# Minibinder substitutions against Frog virus 3 sulfhydryl oxidase 088R

The target is the ERV/ALR sulfhydryl oxidase domain of the putative FAD-linked sulfhydryl oxidase 088R from Frog virus 3.

Target sequence: GPFGPSGFGPSMWFTMHSGAAERAIRGGYLTENEKAAWESWLRNLWVCIPCESCRRHYMGIVNAVDFGSVNTGDKVFRLTVDIHNMVNARLNKPHVTLQKAICIY

Starting binder sequence: NEDDEGLDISEKLRKKRTPEKRRRFLKSFKRLKKKVKDFRDELEENGIDEDERNEDGSLLPELHSIIVLLIEFLEFFMEVEEITQEDIEEVN

Predicted structure:
């Protein structure tokens, strides 16, 4: 699949969620450079998706995100979980609640 | 109890943080950084194959630059989170 075991997709998702958790743990507001970096990472993640229709779906998801409002680590963590759930919904994979994600990462 | 209403993600993450979670993160970070750098090196050495072109024959116009940006993000993340090279090298 688009984030399956082939390629570096699984490492990408886990690192992103865990990195967002580390940022959330540190607290405070994101700097403008941090906001730009997280926006850039999430907008360009499609490069890891081999399926064209899966890439288009992903691009539609991130194009709808209000990145300007994402100014804390808590919001980044929630956003990564929300995006992953939208991708998984198309693939008929289970929904992961925010509480469960907090336990995992 | 206002934290319960707003769901304080950072507070709950801090309460559930373990050395095991940090180790898994560092291991995943190390693995990802290596894979992305290896892919960049492959692109620079062997070029972009035809399967990585748009239908009109043009390259995915941002592929190499996106990979470079991803490497720069990982380096930036290490800096702001104070993840040292020793932290990464220790995890296998």
């Amino acid at each position: 699949g688009p984030f399956g075991p082939s390629g570096f997709g699984p490492s990408m998702w886990f690192t992103m969620h865990s990195g967002a958790a580390e940022r959330a743990i540190r607290g405070g507001y994101l700097t403008e450079n941090e906001k730009a970096a997280w926006e850039s990472w999430l907008r360009n993640l499609w490069v890891c998706i081999p399926c064209e229709s899966c890439r288009r779906h992903y691009m539609g998801i991130v194009n709808a995100v209000d990145f300007g409002s994402v100014n804390t680590g808590d919001k980044v963590f929630r956003l990564t979980v929300d995006i992953h759930n939208m991708v998984n919904a198309r693939l008929n994979k289970p929904h992961v609640t925010l509480q469960k994600a907090i336990c995992i990462y | 109890n206002e934290d319960d209403e707003g769901l304080d993600i950072s507070e709950k993450l801090r309460k559930k943080r373990t050395p095991e979670k940090r180790r898994r993160f560092l291991k995943s970070f190390k693995r990802l950084k290596k894979k992305v750098k290896d892919f960049r090196d492959e692109l620079e050495e062997n070029g972009i194959d035809e399967d990585e072109r748009n239908e009109d024959g043009s390259l995915l116009p941002e592929l190499h630059s996106i990979i470079v940006l991803l490497i720069e993000f990982l380096e930036f993340f290490m800096e702001v989170e104070e993840i040292t090279q020793e932290d990464i090298e220790e995890v296998n």

Every structure and binding outcome here is a computed prediction, with no laboratory measurement behind it.

## Tyr16, Tyr28 and Trp66

What would you expect from changing the binder's lysine 16 to tyrosine, serine 28 to tyrosine and isoleucine 66 to tryptophan? Expect far weaker binding.

In helix 1, Tyr16 only grazes the target's Ile102, where lysine rested. In helix 2, Tyr28 loses serine's hydrogen bonds to target Thr15, while in helix 3, Trp66 trades target Asn44 and Trp46 for Phe3, Met12 and Cys48. The combined bulk may be too much. The starting binder remains the template, the best design so far.

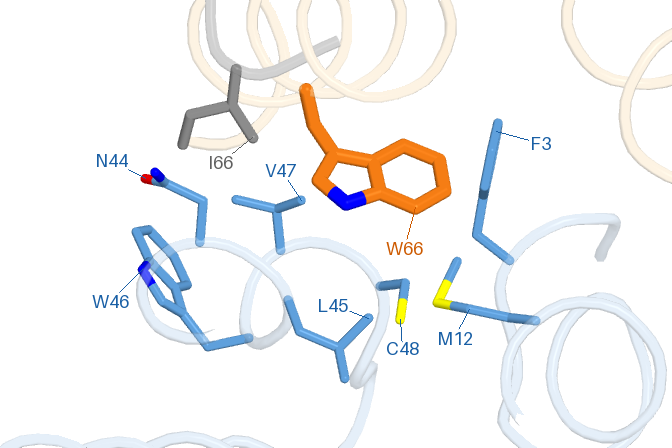
Isoleucine 66 to tryptophan near target Phe3, Met12 and Val47, with the old side chain gray, the new orange and target residues blue. Throughout, dashed lines are the polar contacts of just the one model drawn; some don't hold up in repeat predictions, and the text doesn't count them.

## His31, Leu35 and Gln66

What happens to affinity with arginine 31 to histidine, lysine 35 to leucine and isoleucine 66 to glutamine? Predicted affinity holds about steady, and the template stays.

Either residue at 31 just brushes the target's Ser11. Leu35 loses a hydrogen bond to the backbone of target Gly7 but stays against Phe8, and Gln66 still meets target Trp46 and Val47. Keeping most of this packing may explain the tolerance.

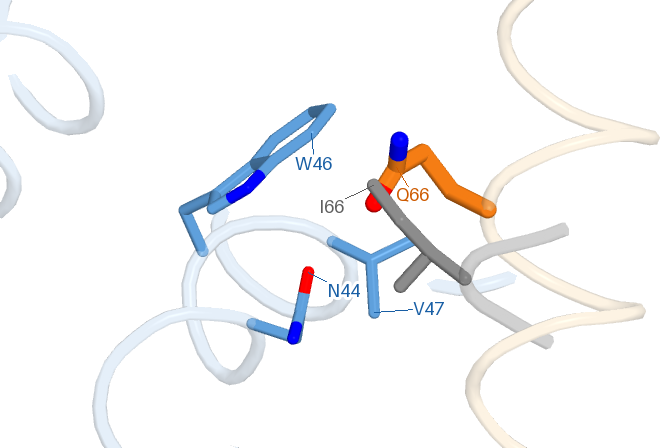
Isoleucine 66 to glutamine beside target Asn44, Trp46 and Val47.

## Glu29, Thr35 and Leu81

Are phenylalanine 29 to glutamate, lysine 35 to threonine and glutamate 81 to leucine likely to hurt the interaction? Yes, predicted binding is far worse.

The template sets Phe29 against the target's Thr15, Lys35 against its Phe8 and Glu81 in a salt bridge with its Arg26. This design cannot be placed reliably, so its contacts are unknown. Burying a charge at 29 is a plausible cause, though it is never tested alone.

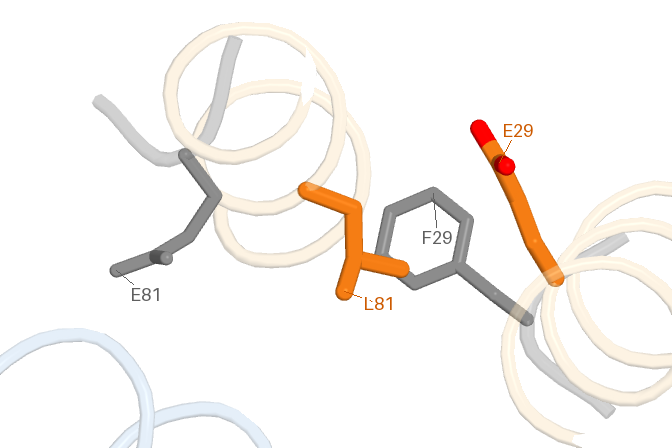
Glutamate 81 to leucine and phenylalanine 29 to glutamate, with the old binder overlaid on the new pose.

## Tyr9, His13 and Ser31

Should we worry about isoleucine 9 to tyrosine, leucine 13 to histidine and arginine 31 to serine? Probably, since the prediction leans toward weaker binding.

Ile9 and Leu13 share a hydrophobic patch around the target's Phe77 and Ile102. Tyr9 spreads across it, but His13 makes only a hydrogen bond to the backbone of target Ile102, and Ser31 finds no lasting partner. The binder shifts, suggesting that this patch prefers the aliphatic pair.

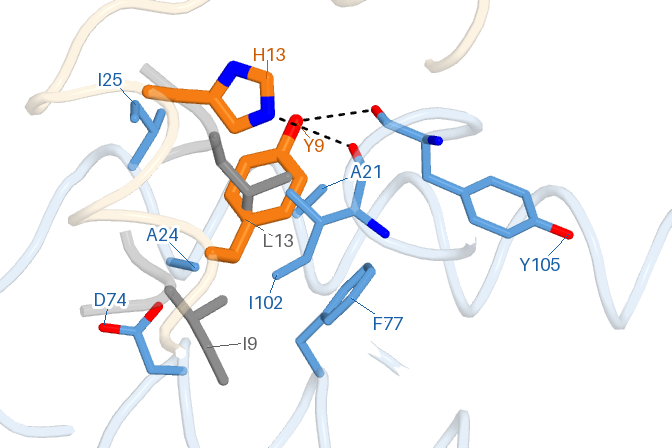
Isoleucine 9 to tyrosine and leucine 13 to histidine near target Phe77, Ile102 and Tyr105.

## Leu25, Thr32 and His66

What would you expect from phenylalanine 25 to leucine, leucine 32 to threonine and isoleucine 66 to histidine? Expect much weaker binding.

Phe25 covers the target's Ser18, Gly19 and Glu22, whereas Leu25 only skims other residues. Thr32 gives up target Met12 and Thr15, and His66 exchanges target Trp46 for Cys48. The pose moves, perhaps because smaller side chains no longer seat helix 2.

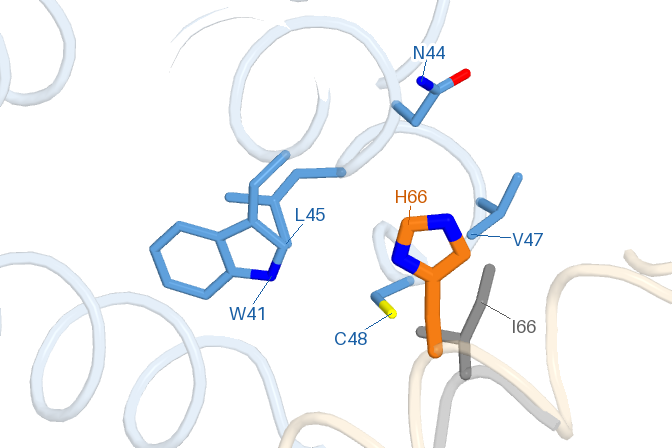
Isoleucine 66 to histidine near target Asn44, Val47 and Cys48, with the old binder overlaid on the new pose.

## Asp1, Ser21 and Leu81

How does affinity respond to asparagine 1 to aspartate, lysine 21 to serine and glutamate 81 to leucine? Computed affinity hardly moves.

Asp1 gains a hydrogen bond to the target's His95, while Ser21 loses lysine's bonds to the target backbone at Ile102 and Cys103. Leu81 replaces the salt bridge to target Arg26 with packing against Gly19 and Arg23. Gains and losses may cancel, and none of these substitutions is kept.

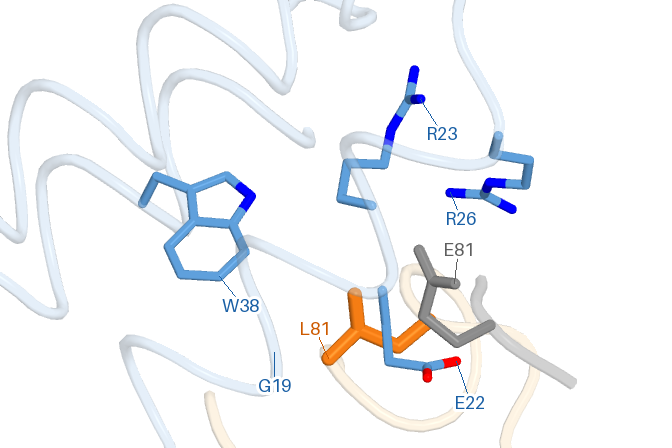
Glutamate 81 to leucine near target Gly19, Arg23 and Arg26.

## Val9, Trp13 and Phe70

Would isoleucine 9 to valine, leucine 13 to tryptophan and leucine 70 to phenylalanine hurt? Yes, they probably weaken the modelled interaction.

The shorter Val9 keeps the target's Asp74 but loses Phe77, Leu98 and Ile102. Trp13 gains target Ala24 and Tyr105 but also leaves Phe77, and Phe70 extends from target Met12 to neighbours including Phe8 and Trp41. The added contacts apparently fail to repay what helix 1 loses.

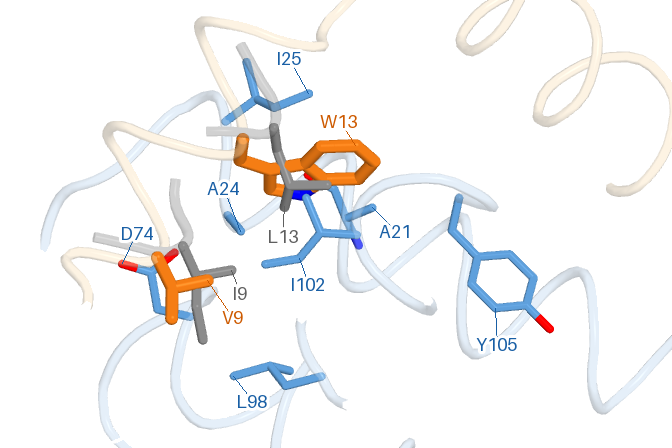
Leucine 13 to tryptophan and isoleucine 9 to valine near target Ala21, Asp74 and Ile102.

## Tyr17, Phe35 and Ser66

Might arginine 17 to tyrosine, lysine 35 to phenylalanine and isoleucine 66 to serine wreck binding? No, they seem to leave predicted binding alone.

In the loop after helix 1, Tyr17 turns a salt bridge with the target's Glu22 into a hydrogen bond. Phe35 keeps target Phe8 and adds Cys48, while Ser66 loses target Val47 but hydrogen-bonds to Asn44. These look like even trades, and the template is unchanged.

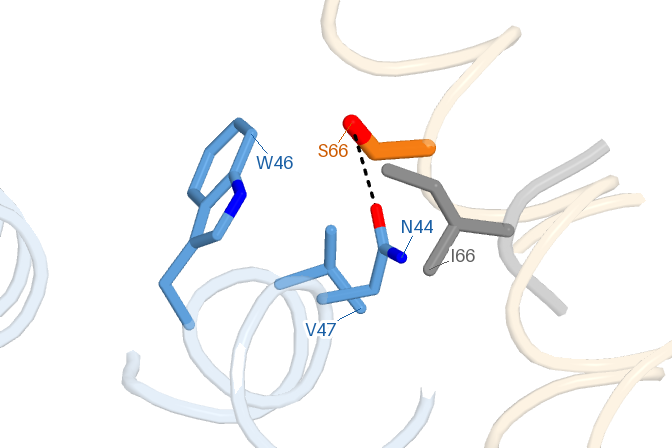
Isoleucine 66 to serine beside target Asn44, Trp46 and Val47.

## Ser21, Ser66 and Leu81

What would you expect from lysine 21 to serine, isoleucine 66 to serine and glutamate 81 to leucine? Expect roughly unchanged binding.

Ser21 again lets go of the target. Ser66 hydrogen-bonds to the target's Asn44 and Trp46, and Leu81, lacking the salt bridge, lies along its Gly19, Glu22 and Arg23. The loss at 21 could mask gains elsewhere, but this design cannot separate them. The starting binder is still the template.

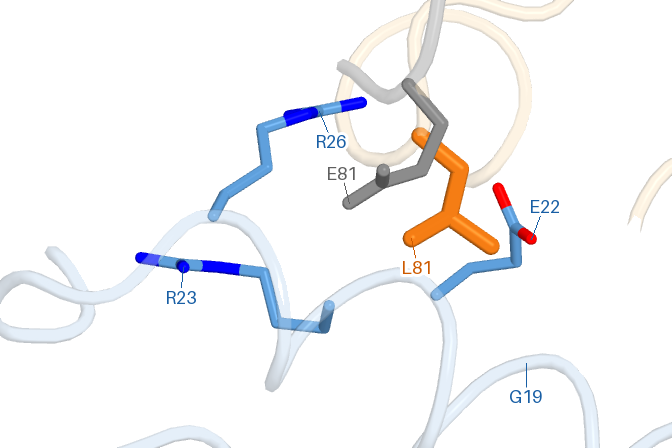
Glutamate 81 to leucine among target Gly19, Glu22, Arg23 and Arg26.

## Lys69

What happens to affinity when leucine 69 to lysine is introduced? Predicted affinity rises, and this design becomes the template.

On helix 3, leucine only brushes the target's Asn44, and lysine just as lightly meets Ser40 and Asn44. These contacts do not explain the gain, though a charged side chain may suit a position at the rim. Elsewhere, binder Leu32 picks up target Trp41, and binder Ile9 gains a backbone hydrogen bond to target Asp74.

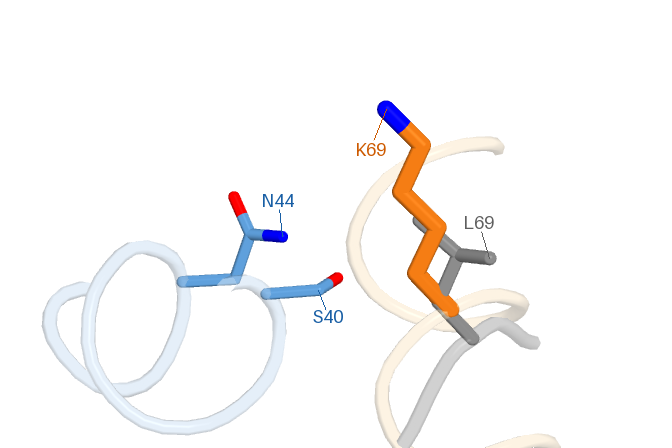
Leucine 69 to lysine near target Ser40 and Asn44.

## Tyr9, Trp14 and Trp16

Are isoleucine 9 to tyrosine, arginine 14 to tryptophan and lysine 16 to tryptophan likely to do harm? Yes, the predicted loss is large.

Tyr9 leaves the target's Phe77 and Ile102, and Trp14 takes them over, giving up arginine's hydrogen bond to the backbone of target Ile25. Trp16 loses lysine's hold on target Ile102 and Cys103. The pose shifts, as though helix 1 must move to accommodate the rings.

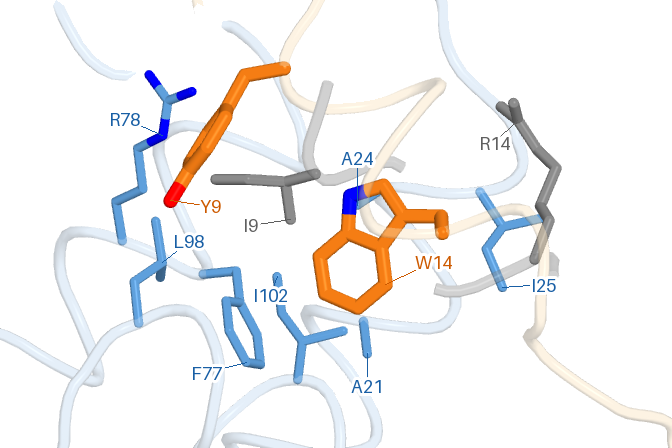
Arginine 14 to tryptophan and isoleucine 9 to tyrosine near target Ile25, Phe77 and Leu98.

## Ile58, Ser66 and Leu81

Should serine 58 to isoleucine, isoleucine 66 to serine and glutamate 81 to leucine worry us? No, they are predicted to enhance binding, and all three join Lys69 in the template.

In the loop before helix 3, Ser58 has no stable partner, whereas Ile58 rests against the target's Trp46, Val47 and Arg55. Ser66 hydrogen-bonds to target Asn44 and Trp46. Leu81 sacrifices the salt bridge but removes a negative charge near target Glu22 and Glu34. Since Ser66 and Leu81 bring no net gain alongside Ser21, the new hydrophobic contact at 58 is a tempting explanation, but no design isolates it.

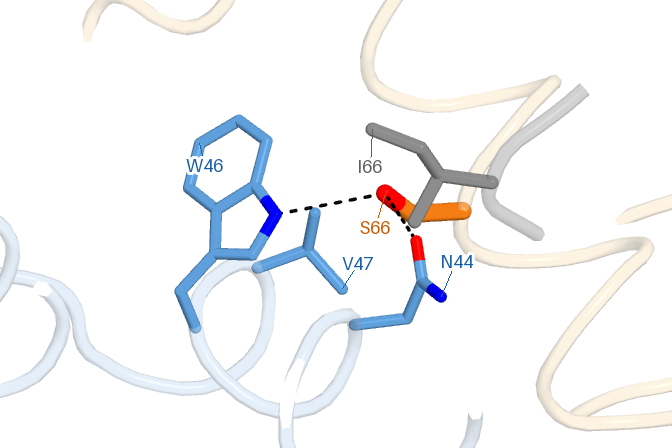
Isoleucine 66 to serine with target Asn44, Trp46 and Val47.

## Leu9, Val14 and Leu76

What would you expect from isoleucine 9 to leucine, arginine 14 to valine and phenylalanine 76 to leucine? Expect weaker binding.

Leu9 keeps isoleucine's partners. Val14 still touches the target's Ile25, but its side chain cannot donate a hydrogen bond, and Leu76 keeps target Ala37 while losing Asn33 and Glu34. The contacts point toward 14 and 76, without clearing 9.

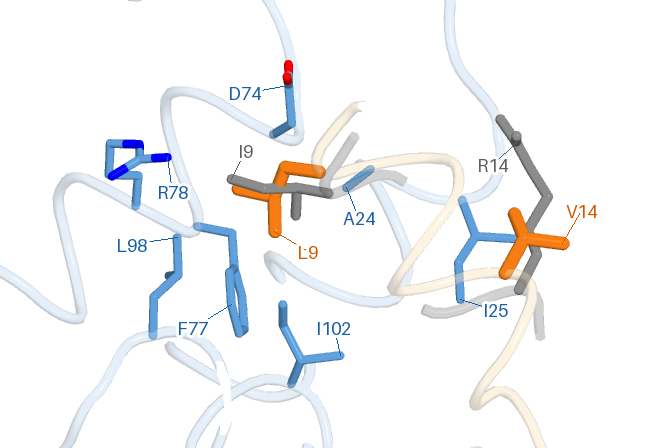
Isoleucine 9 to leucine and arginine 14 to valine near target Ile25, Phe77 and Ile102.

## Trp13, Val66 and Tyr82

Where does affinity go with leucine 13 to tryptophan, serine 66 to valine and glutamate 82 to tyrosine? Computed affinity falls.

Trp13 touches more of the target, including Ala24 and Tyr105. However, Val66 loses the hydrogen bonds to target Asn44 and Trp46, and Tyr82, just past helix 3, loses a salt bridge to target Arg26. Extra nonpolar surface may be a poor exchange for these polar links.

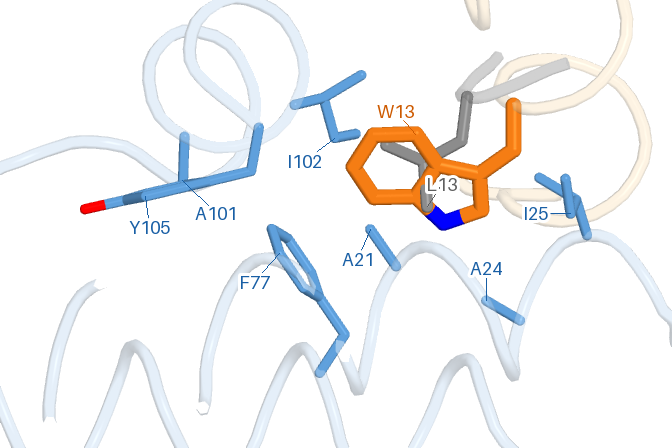
Leucine 13 to tryptophan among target Ala21, Ile25, Phe77 and Tyr105.

## Tyr66

Is serine 66 to tyrosine likely to hurt the interaction? Yes, binding is predicted to weaken.

Tyrosine still lies against the target's Asn44 and Val47, but serine's hydrogen bonds disappear, and binder Glu62 and Leu63 lose target Trp46 and Val47 respectively. Both side chains carry a hydroxyl, but the ring presumably holds it too far out and crowds its neighbours. Ser66 stays.

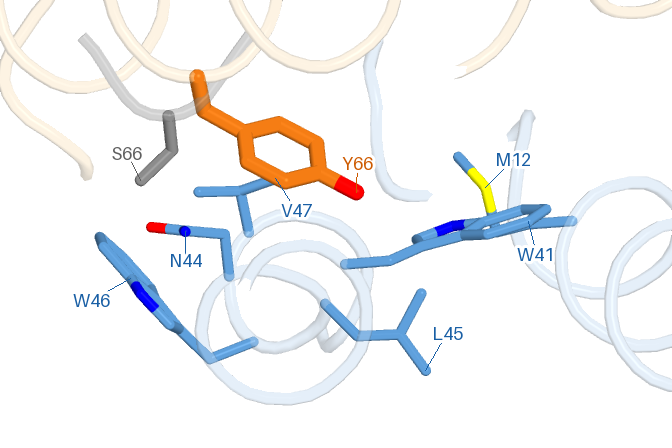
Serine 66 to tyrosine near target Trp41, Asn44, Trp46 and Val47.

## Phe36, Ile39 and Asn56

Could valine 36 to phenylalanine, phenylalanine 39 to isoleucine and aspartate 56 to asparagine spoil binding? No, predicted binding improves slightly, and all three are kept.

On helix 2, Val36 meets only the target's Phe8, while Phe36 also reaches Trp41 and Cys48. Ile39 keeps target Phe8 but releases Pro5. In the loop, Asn56 retains target Pro50 and Arg55 and loses a hydrogen bond to Ser6. Moving the ring one helical turn may fill hydrophobic space better, though the substitutions are only tested together.

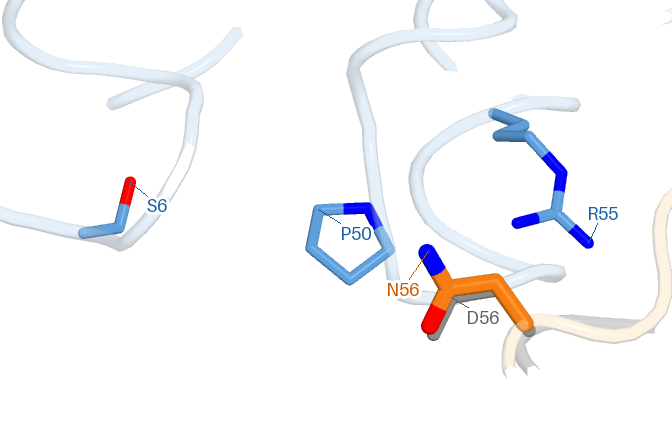
Aspartate 56 to asparagine near target Ser6, Pro50 and Arg55.

## What this target wants

That last design is the best overall, with far better predicted binding than the start. It carries Phe36, Ile39, Asn56, Ile58, Ser66, Lys69 and Leu81, and its interface is modelled with confidence.

Final binder sequence: NEDDEGLDISEKLRKKRTPEKRRRFLKSFKRLKKKFKDIRDELEENGIDEDERNENGILLPELHSSIVKLIEFLEFFMEVLEITQEDIEEVN

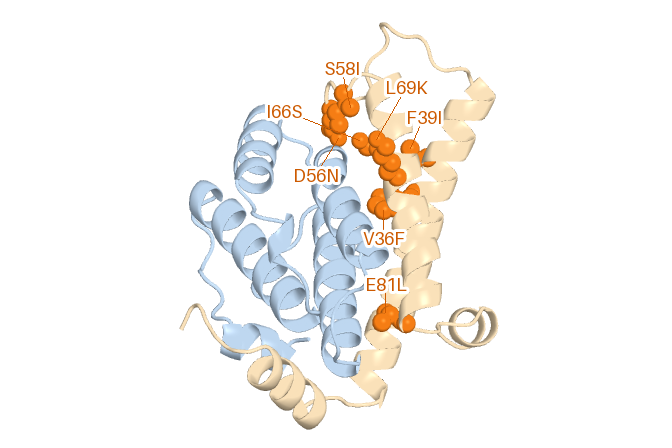
The final complex, with the target pale blue, the binder pale orange and side chains that differ from the start as orange spheres.

On helix 1, the predictions favor medium aliphatic side chains, Ile9 and Leu13, against the target's Phe77 and Ile102, with Arg14 bonding to its backbone. On helix 2, they favor a small Ser28 beside target Thr15, surrounded by hydrophobic Phe25, Phe29 and Leu32, and perhaps a ring at 36 against target Phe8 and Trp41.

Around target Asn44, Trp46 and Val47, the favored combination is hydrophobic Ile58, a small hydrogen-bonding Ser66 and Lys69 at the rim. Further along helix 3, Phe73, Phe76 and Phe77 cover the surface around target Ala37 and Trp38, Leu81 sits uncharged beside target Glu22, and Glu82 pairs with target Arg26.

Most of these preferences are inferred from grouped substitutions. Within that limit, the predictions argue against crowding helix 1 with aromatic rings, placing a charge at 29, or shrinking 25, 32 and 76. The most direct warning is against a ring at 66, where tyrosine alone weakens predicted binding.